Target, a LytTR family transcriptional regulator from Bacillota (possibly a single domain): MSCDDIVYFEKKGRQAVIHTISENFKANMTTEEIWKQLDDKVFAHIHVSYIINLGHIRAIDGDEVVMDNEERLLIARSHKQNLKEKHMEFVRRMV

Starting binder, a nanobody (VHH): QVQLVESGGGSVQAGGSLRLSCAASGNISNIFRMGWFRQGPGKEREGVASILLRIGRTYYTDSVKGRFTISQDNAKNTIYLQMNSLKPEDTAMYFCAGYEYPYWFSSSSDEPDYWGRGTQVTVSS

Predicted starting complex, target first:
């Protein structure tokens, strides 16, 4: 499984669901444990339940982010500014 | 294990166009991003454009937006840089770069894993 395929991680109790472009996987890890291994210049929390790959953002539409797998995910109010800042920094780093 | 070969450089008058190509070969299955850098006389190397190969999303430095277009041909494992409306300040050695997984670890470097040898672009007034 390549990192480019990962669209986002979803909290599922003490497990996480790894959402990819093609298929989803369960991990016997919490999203908190996964977060510690992720590059925080590439991934961001947008909700207590969601850690997204900034490279897979198709659009930010009001209180939702549209991901490359066509899913719409809610951006919690407390995460909106941080997401905008991290996404802007991500885009700048990609050049 | 990965080889990047640029072509398409040359001399052109200001206002002209050039298209650069970068063919990737070898053990390329783990290359997730490719891009173009350039280094002008007496300057540090700077990023120009990049593309996420799986989804086709592109990124550009501000000075080339609207003039340069990065693209890919997946069948040929090749990326291109179409450079239009060229200016003397675009004169530089242009380098192809490739990035390997796993970039998602917190300690991953932002530096490309693979570099081509470069192709010279000279824009005269």

The site comprised the target's acidic N-terminal segment, a stretch around Q37 to D39, a patch formed by G55, H56 and D68, and the C-terminal helix bearing R93 and M94. The binder's CDR2 faced mainly the patch and the helix, while CDR3 lay along the N-terminal segment and reached D39. Residues are numbered sequentially along each chain, not by an antibody scheme. All structures were computer models, and effects on binding were predicted from them rather than measured.

Trial 1 changed Y to R at position 59 and Y to M at position 101 of the binder. Y59 had rested on target F90, V91 and M94, and Y101 had touched target C3 and hydrogen-bonded to S2 and the D4 backbone. Introduced into the starting design, the pair produced a large loss in predicted binding. No reliable pose emerged, and the two effects could not be separated.

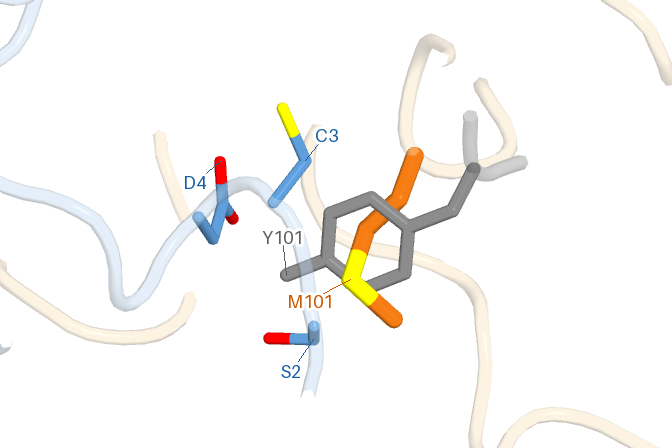
Y to M at position 101, overlaid on the earlier pose near target S2, C3 and D4, with the old side chain gray, the new one orange and target residues blue. In every panel, a dashed line is a polar contact in that particular model; a bond that most other predictions lack is treated as absent in the text.

Trial 2 changed only Y to L at position 59, replacing the ring that lay against the target's C-terminal helix. Predicted affinity turned out much lower, and the binder could not be placed with confidence. Since leucine is also hydrophobic, this surface probably required the reach or flat shape of tyrosine as well.

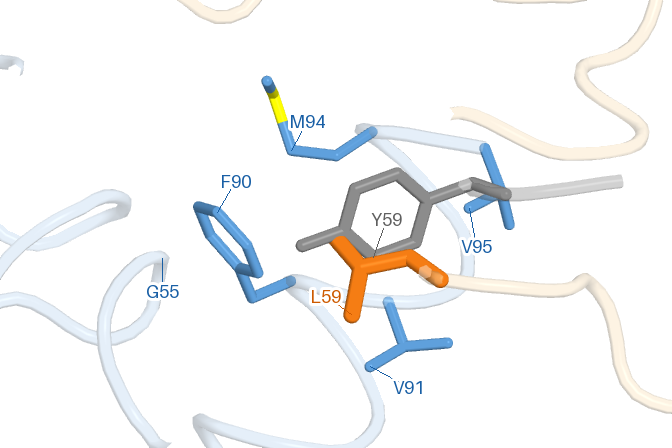
Y to L at position 59, with target F90, V91 and M94.

Trial 3 changed S to D at position 50, where serine had hydrogen-bonded to the backbone of target M94. With the current lead as reference, computed affinity decreased sharply. The pose was uncertain, but aspartate is larger, charged and normally unable to donate a hydrogen bond, any of which could suit this spot poorly.

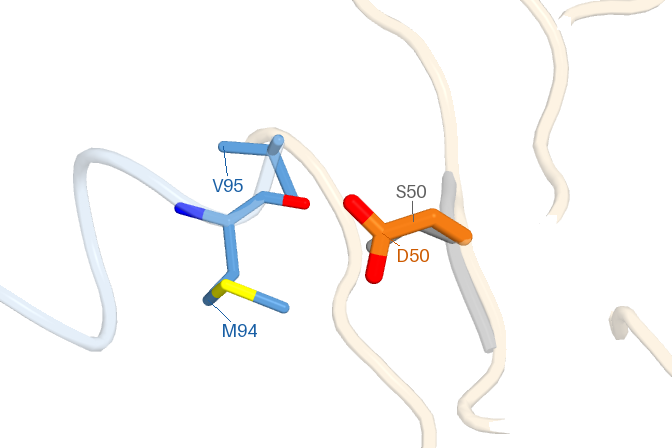
S to D at position 50, overlaid on the earlier pose near target M94 and V95.

Trial 4 changed R to G at position 57 and Y to I at position 103. R57 had formed a salt bridge with target D68 and a hydrogen bond to the G55 backbone, while Y103 had contacted target V42. The pair was predicted to be a major setback. No dependable complex was obtained; glycine could supply neither arginine interaction, although the isoleucine may also have contributed.

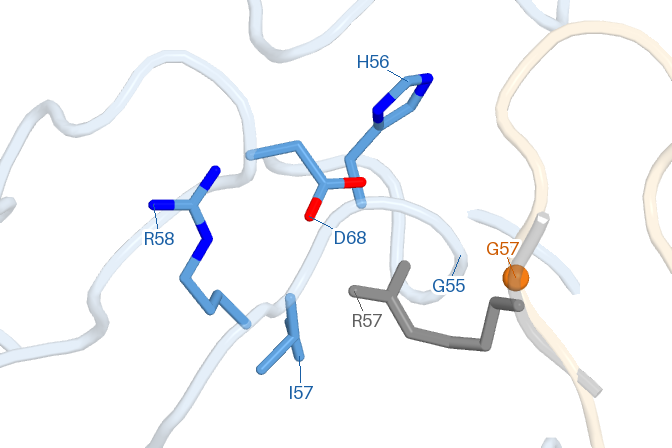
R to G at position 57, with target G55, H56 and D68.

Trial 5 changed R to L at position 54 and S to W at position 106. R54 had paired with target D5, and S106 had shared a backbone hydrogen bond with target Q37. Judged against the current lead, the mutations conferred diminished predicted binding. The binding mode was unresolved, leaving the lost charge and the added bulk both plausible causes.

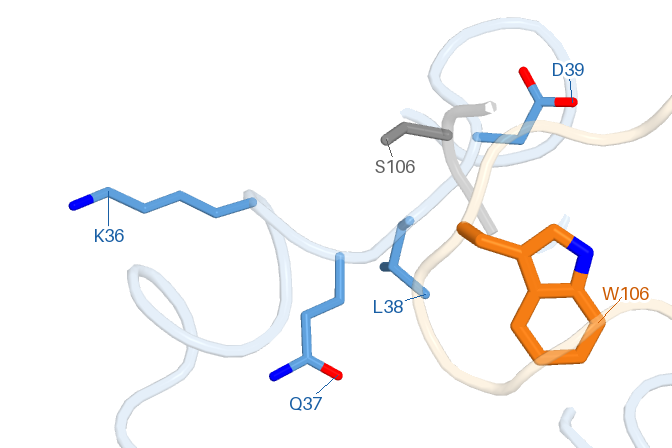
S to W at position 106, overlaid on the earlier pose near target Q37, L38 and D39.

Trial 6 changed R to F at position 57 and Y to R at position 103, whose original side chains had met target G55 and D68, and target V42, respectively. In the current lead, these mutations produced a large loss in modelled binding, with no trustworthy pose. Like glycine, phenylalanine could not pair with target D68, but position 57 had again not been varied alone.

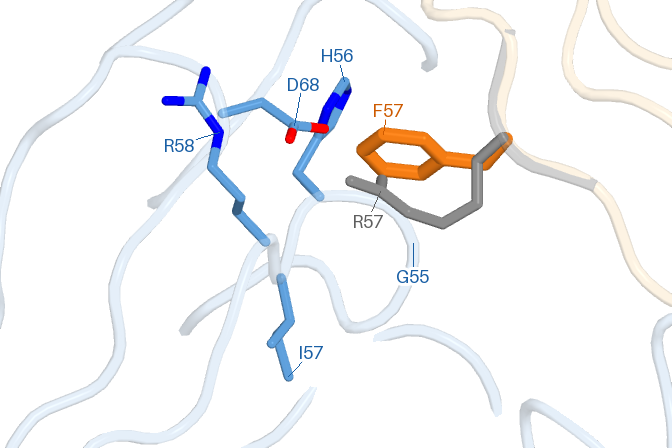
R to F at position 57, overlaid on the earlier pose near target G55, H56 and D68.

Trial 7 changed F to Y at position 32, in CDR1 against target D4, and I to Y at position 55, in CDR2 against target H56. Predicted affinity turned out higher, and this variant became the current lead. Y55 spread across target I21, H56 and D68, whereas Y32 only grazed target D4. Binder R33 also gained a hydrogen bond to the target M94 backbone. The broader packing of Y55 was a plausible explanation, though neither mutation was isolated.

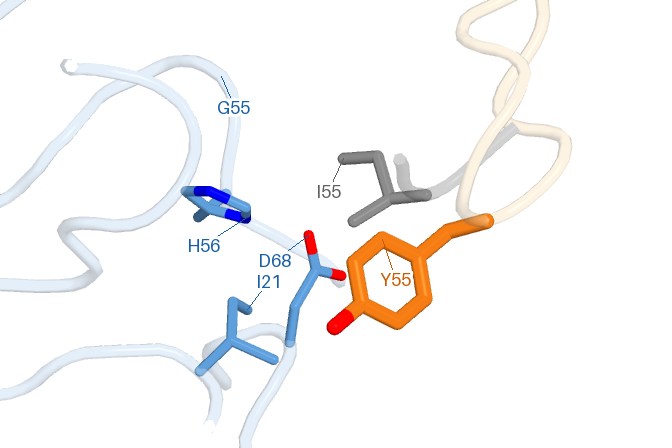
I to Y at position 55, with target I21, H56 and D68.

Trial 8 changed Y to R at position 59 and S to L at position 107. Y59 had covered target V91 and M94, while S107 had only brushed target D39. Relative to the current lead, computed affinity decreased greatly, and no convincing pose was found. Together with trial 2, this suggested that a flexible, charged side chain was a poor substitute for the ring on that nonpolar surface.

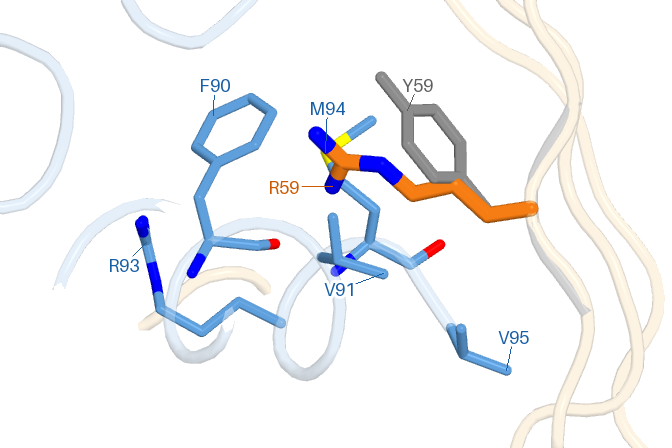
Y to R at position 59, overlaid on the earlier pose near target F90, V91 and M94.

Trial 9 changed P to V at position 102 and Y to E at position 103, both in CDR3. P102 had made no persistent contact, and Y103 by then only skimmed target C3. The pair was predicted to be a large improvement and was carried forward. V102 formed a backbone-to-backbone hydrogen bond with target C3, and both E103 and W104 bonded to the target M1 backbone. W104 took over contact with target L38 from binder F105, while binder D110 lost its salt bridge to target R93. Replacing proline frees a backbone NH and may have let the loop align with the target's N-terminus, although the glutamate's share remained unknown.

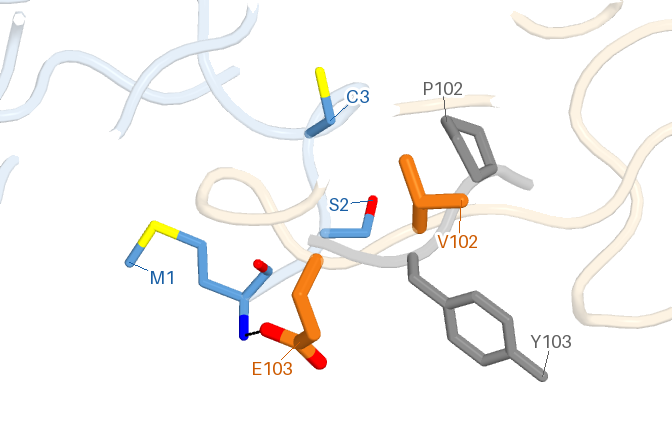
P to V at position 102 and Y to E at position 103, with target M1, S2 and C3.

Trial 10 changed E to Y at position 103 and S to H at position 106. E103 had bonded to the target M1 backbone, and S106 had lain at the edge of target D39. Against the current lead, the pair conferred greatly diminished predicted binding. Y103 made only glancing contact with target M1 to C3, H106 stayed marginal, and binder W104 lost its packing against target M1. This suggested that glutamate helped hold the N-terminus, though a cost from histidine was not excluded.

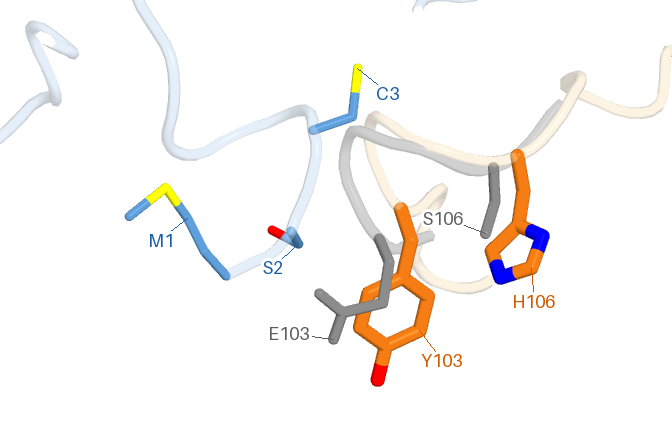
E to Y at position 103 and S to H at position 106, with target M1, S2 and C3.

Trial 11 changed Y to I at position 55 and W to Y at position 104. Y55 had covered target I21, H56 and D68, and W104 had nestled among target M1, C3, I6, F9, I34, Q37 and L38. Introduced into the current lead, the mutations produced a large loss in computed binding. I55 no longer reached target D68, and Y104 engaged only target M1 and C3. Binder V102 and E103 lost their hydrogen bonds, while F105 moved onto target F9 and L38. The smaller ring probably filled this largely hydrophobic pocket less well, with the reversion at 55 possibly adding to the loss.

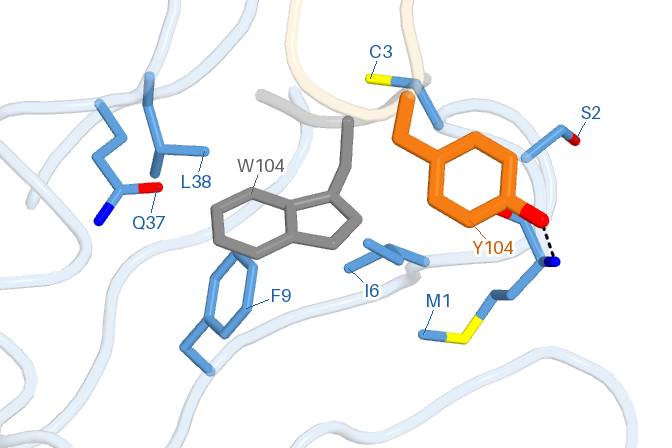
W to Y at position 104, with target M1, C3, I6, F9, Q37 and L38.

Trial 12 changed Y to R at position 101, where tyrosine had leaned on target S2 and D4. Predicted affinity turned out higher, and the mutation joined the current lead. R101 kept the contact with target S2 and formed a salt bridge with D4, and binder D110 regained its bridge to target R93. A positive charge probably complemented the acidic segment better than a neutral ring.

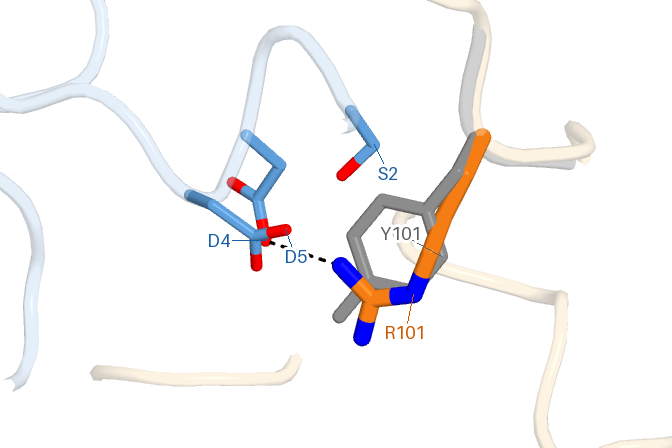
Y to R at position 101, with target S2, D4 and D5.

Trial 13 changed R to K at position 54 and D to Q at position 110. R54 had bridged target D4 and D5 while touching I21, and D110 had paired with target R93. With the current lead as reference, modelled affinity decreased steeply. K54 retained only target D5, and Q110 touched target R93 without a salt bridge. Either lost charge pair could have been responsible.

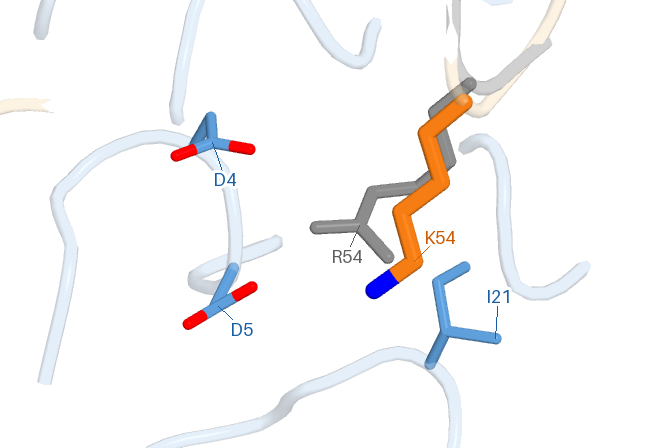
R to K at position 54, with target D4, D5 and I21.

Trial 14 changed R to S at position 54, the partner of target D4, D5 and I21, and S to G at position 108, whose backbone had bonded to target D39. The pair was predicted to be a severe setback. S54 scarcely reached target D4, and G108 made no lasting contact, although binder S107 picked up target D39. Binder Y32, R57 and V102 also lost contacts, suggesting a wider loosening of the interface.

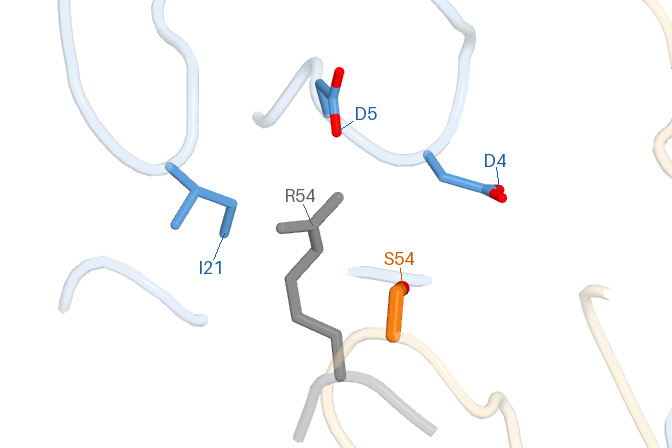
R to S at position 54, with target D4, D5 and I21.

Trial 15 changed R to L at position 33 and R to K at position 54. R33 had hydrogen-bonded to the backbone of target R93 and M94, and R54 had spanned target D4 and D5. Judged against the current lead, the pair conferred much weaker predicted binding. L33 kept only packing against target M94, and K54 again paired with D5 alone. Arginine's branched head can engage neighboring acceptors at once, which may have mattered at either position.

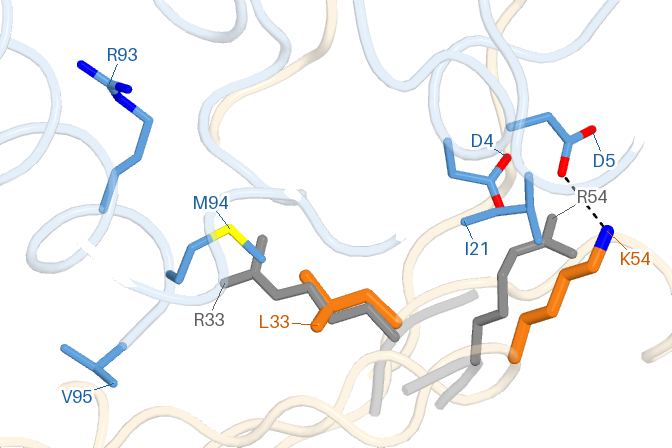
R to L at position 33 and R to K at position 54, with target D4, D5, R93 and M94.

Trial 16 changed R to K at position 101 and S to E at position 107. R101 had touched target S2 and paired with D4, while S107 had sat at the fringe of target D39. The mutations produced essentially no net change in predicted binding, and the current lead was retained. K101 kept target S2 but lost the salt bridge, and E107 lay near the like charge of target D39. The contacts did not explain this tolerance, which suggested that the specific bridge from position 101 was dispensable.

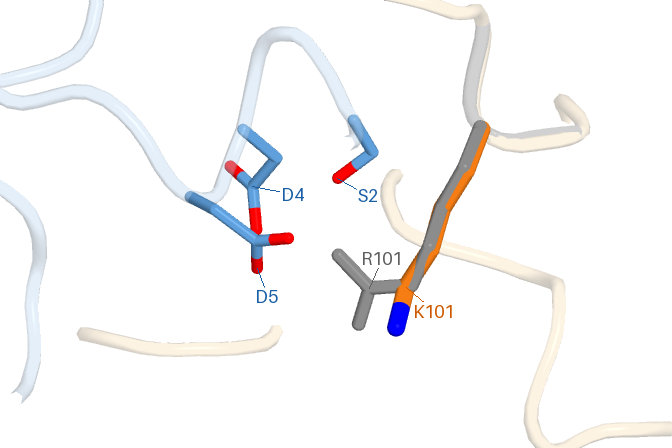
R to K at position 101, with target S2, D4 and D5.

The best design was that of trial 12, which carried Y32, Y55, R101, V102 and E103 and was predicted to bind far better than the start: QVQLVESGGGSVQAGGSLRLSCAASGNISNIYRMGWFRQGPGKEREGVASILLRYGRTYYTDSVKGRFTISQDNAKNTIYLQMNSLKPEDTAMYFCAGYERVEWFSSSSDEPDYWGRGTQVTVSS

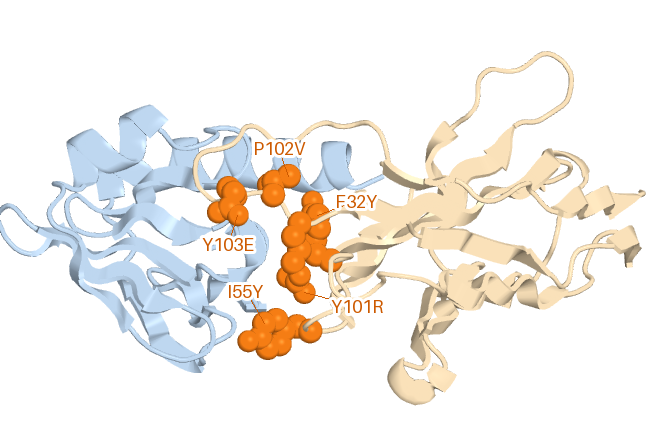
The whole final complex, with the target pale blue, the binder pale orange and side chains differing from the start as orange spheres.

Overall, the predictions favored a binder whose CDR3 hydrogen-bonded along the target's N-terminal backbone, with valine at 102, glutamate at 103 and tryptophan at 104 filling the adjacent hydrophobic pocket. Opposite target D4 and D5 they favored positive charge, with arginine at 54 and arginine, or possibly lysine, at 101. The target's C-terminal helix was best matched by tyrosine at 59, a small hydrogen-bond donor at 50, arginine at 33 and aspartate at 110, and the patch around target H56 and D68 by tyrosine at 55 and arginine at 57.

The clearest substitutions to avoid, each tested alone, were leucine at 59 and aspartate at 50. Paired mutations argued less directly against replacing binder R33, R54 or R57, shrinking W104, or removing the acids at 103 and 110.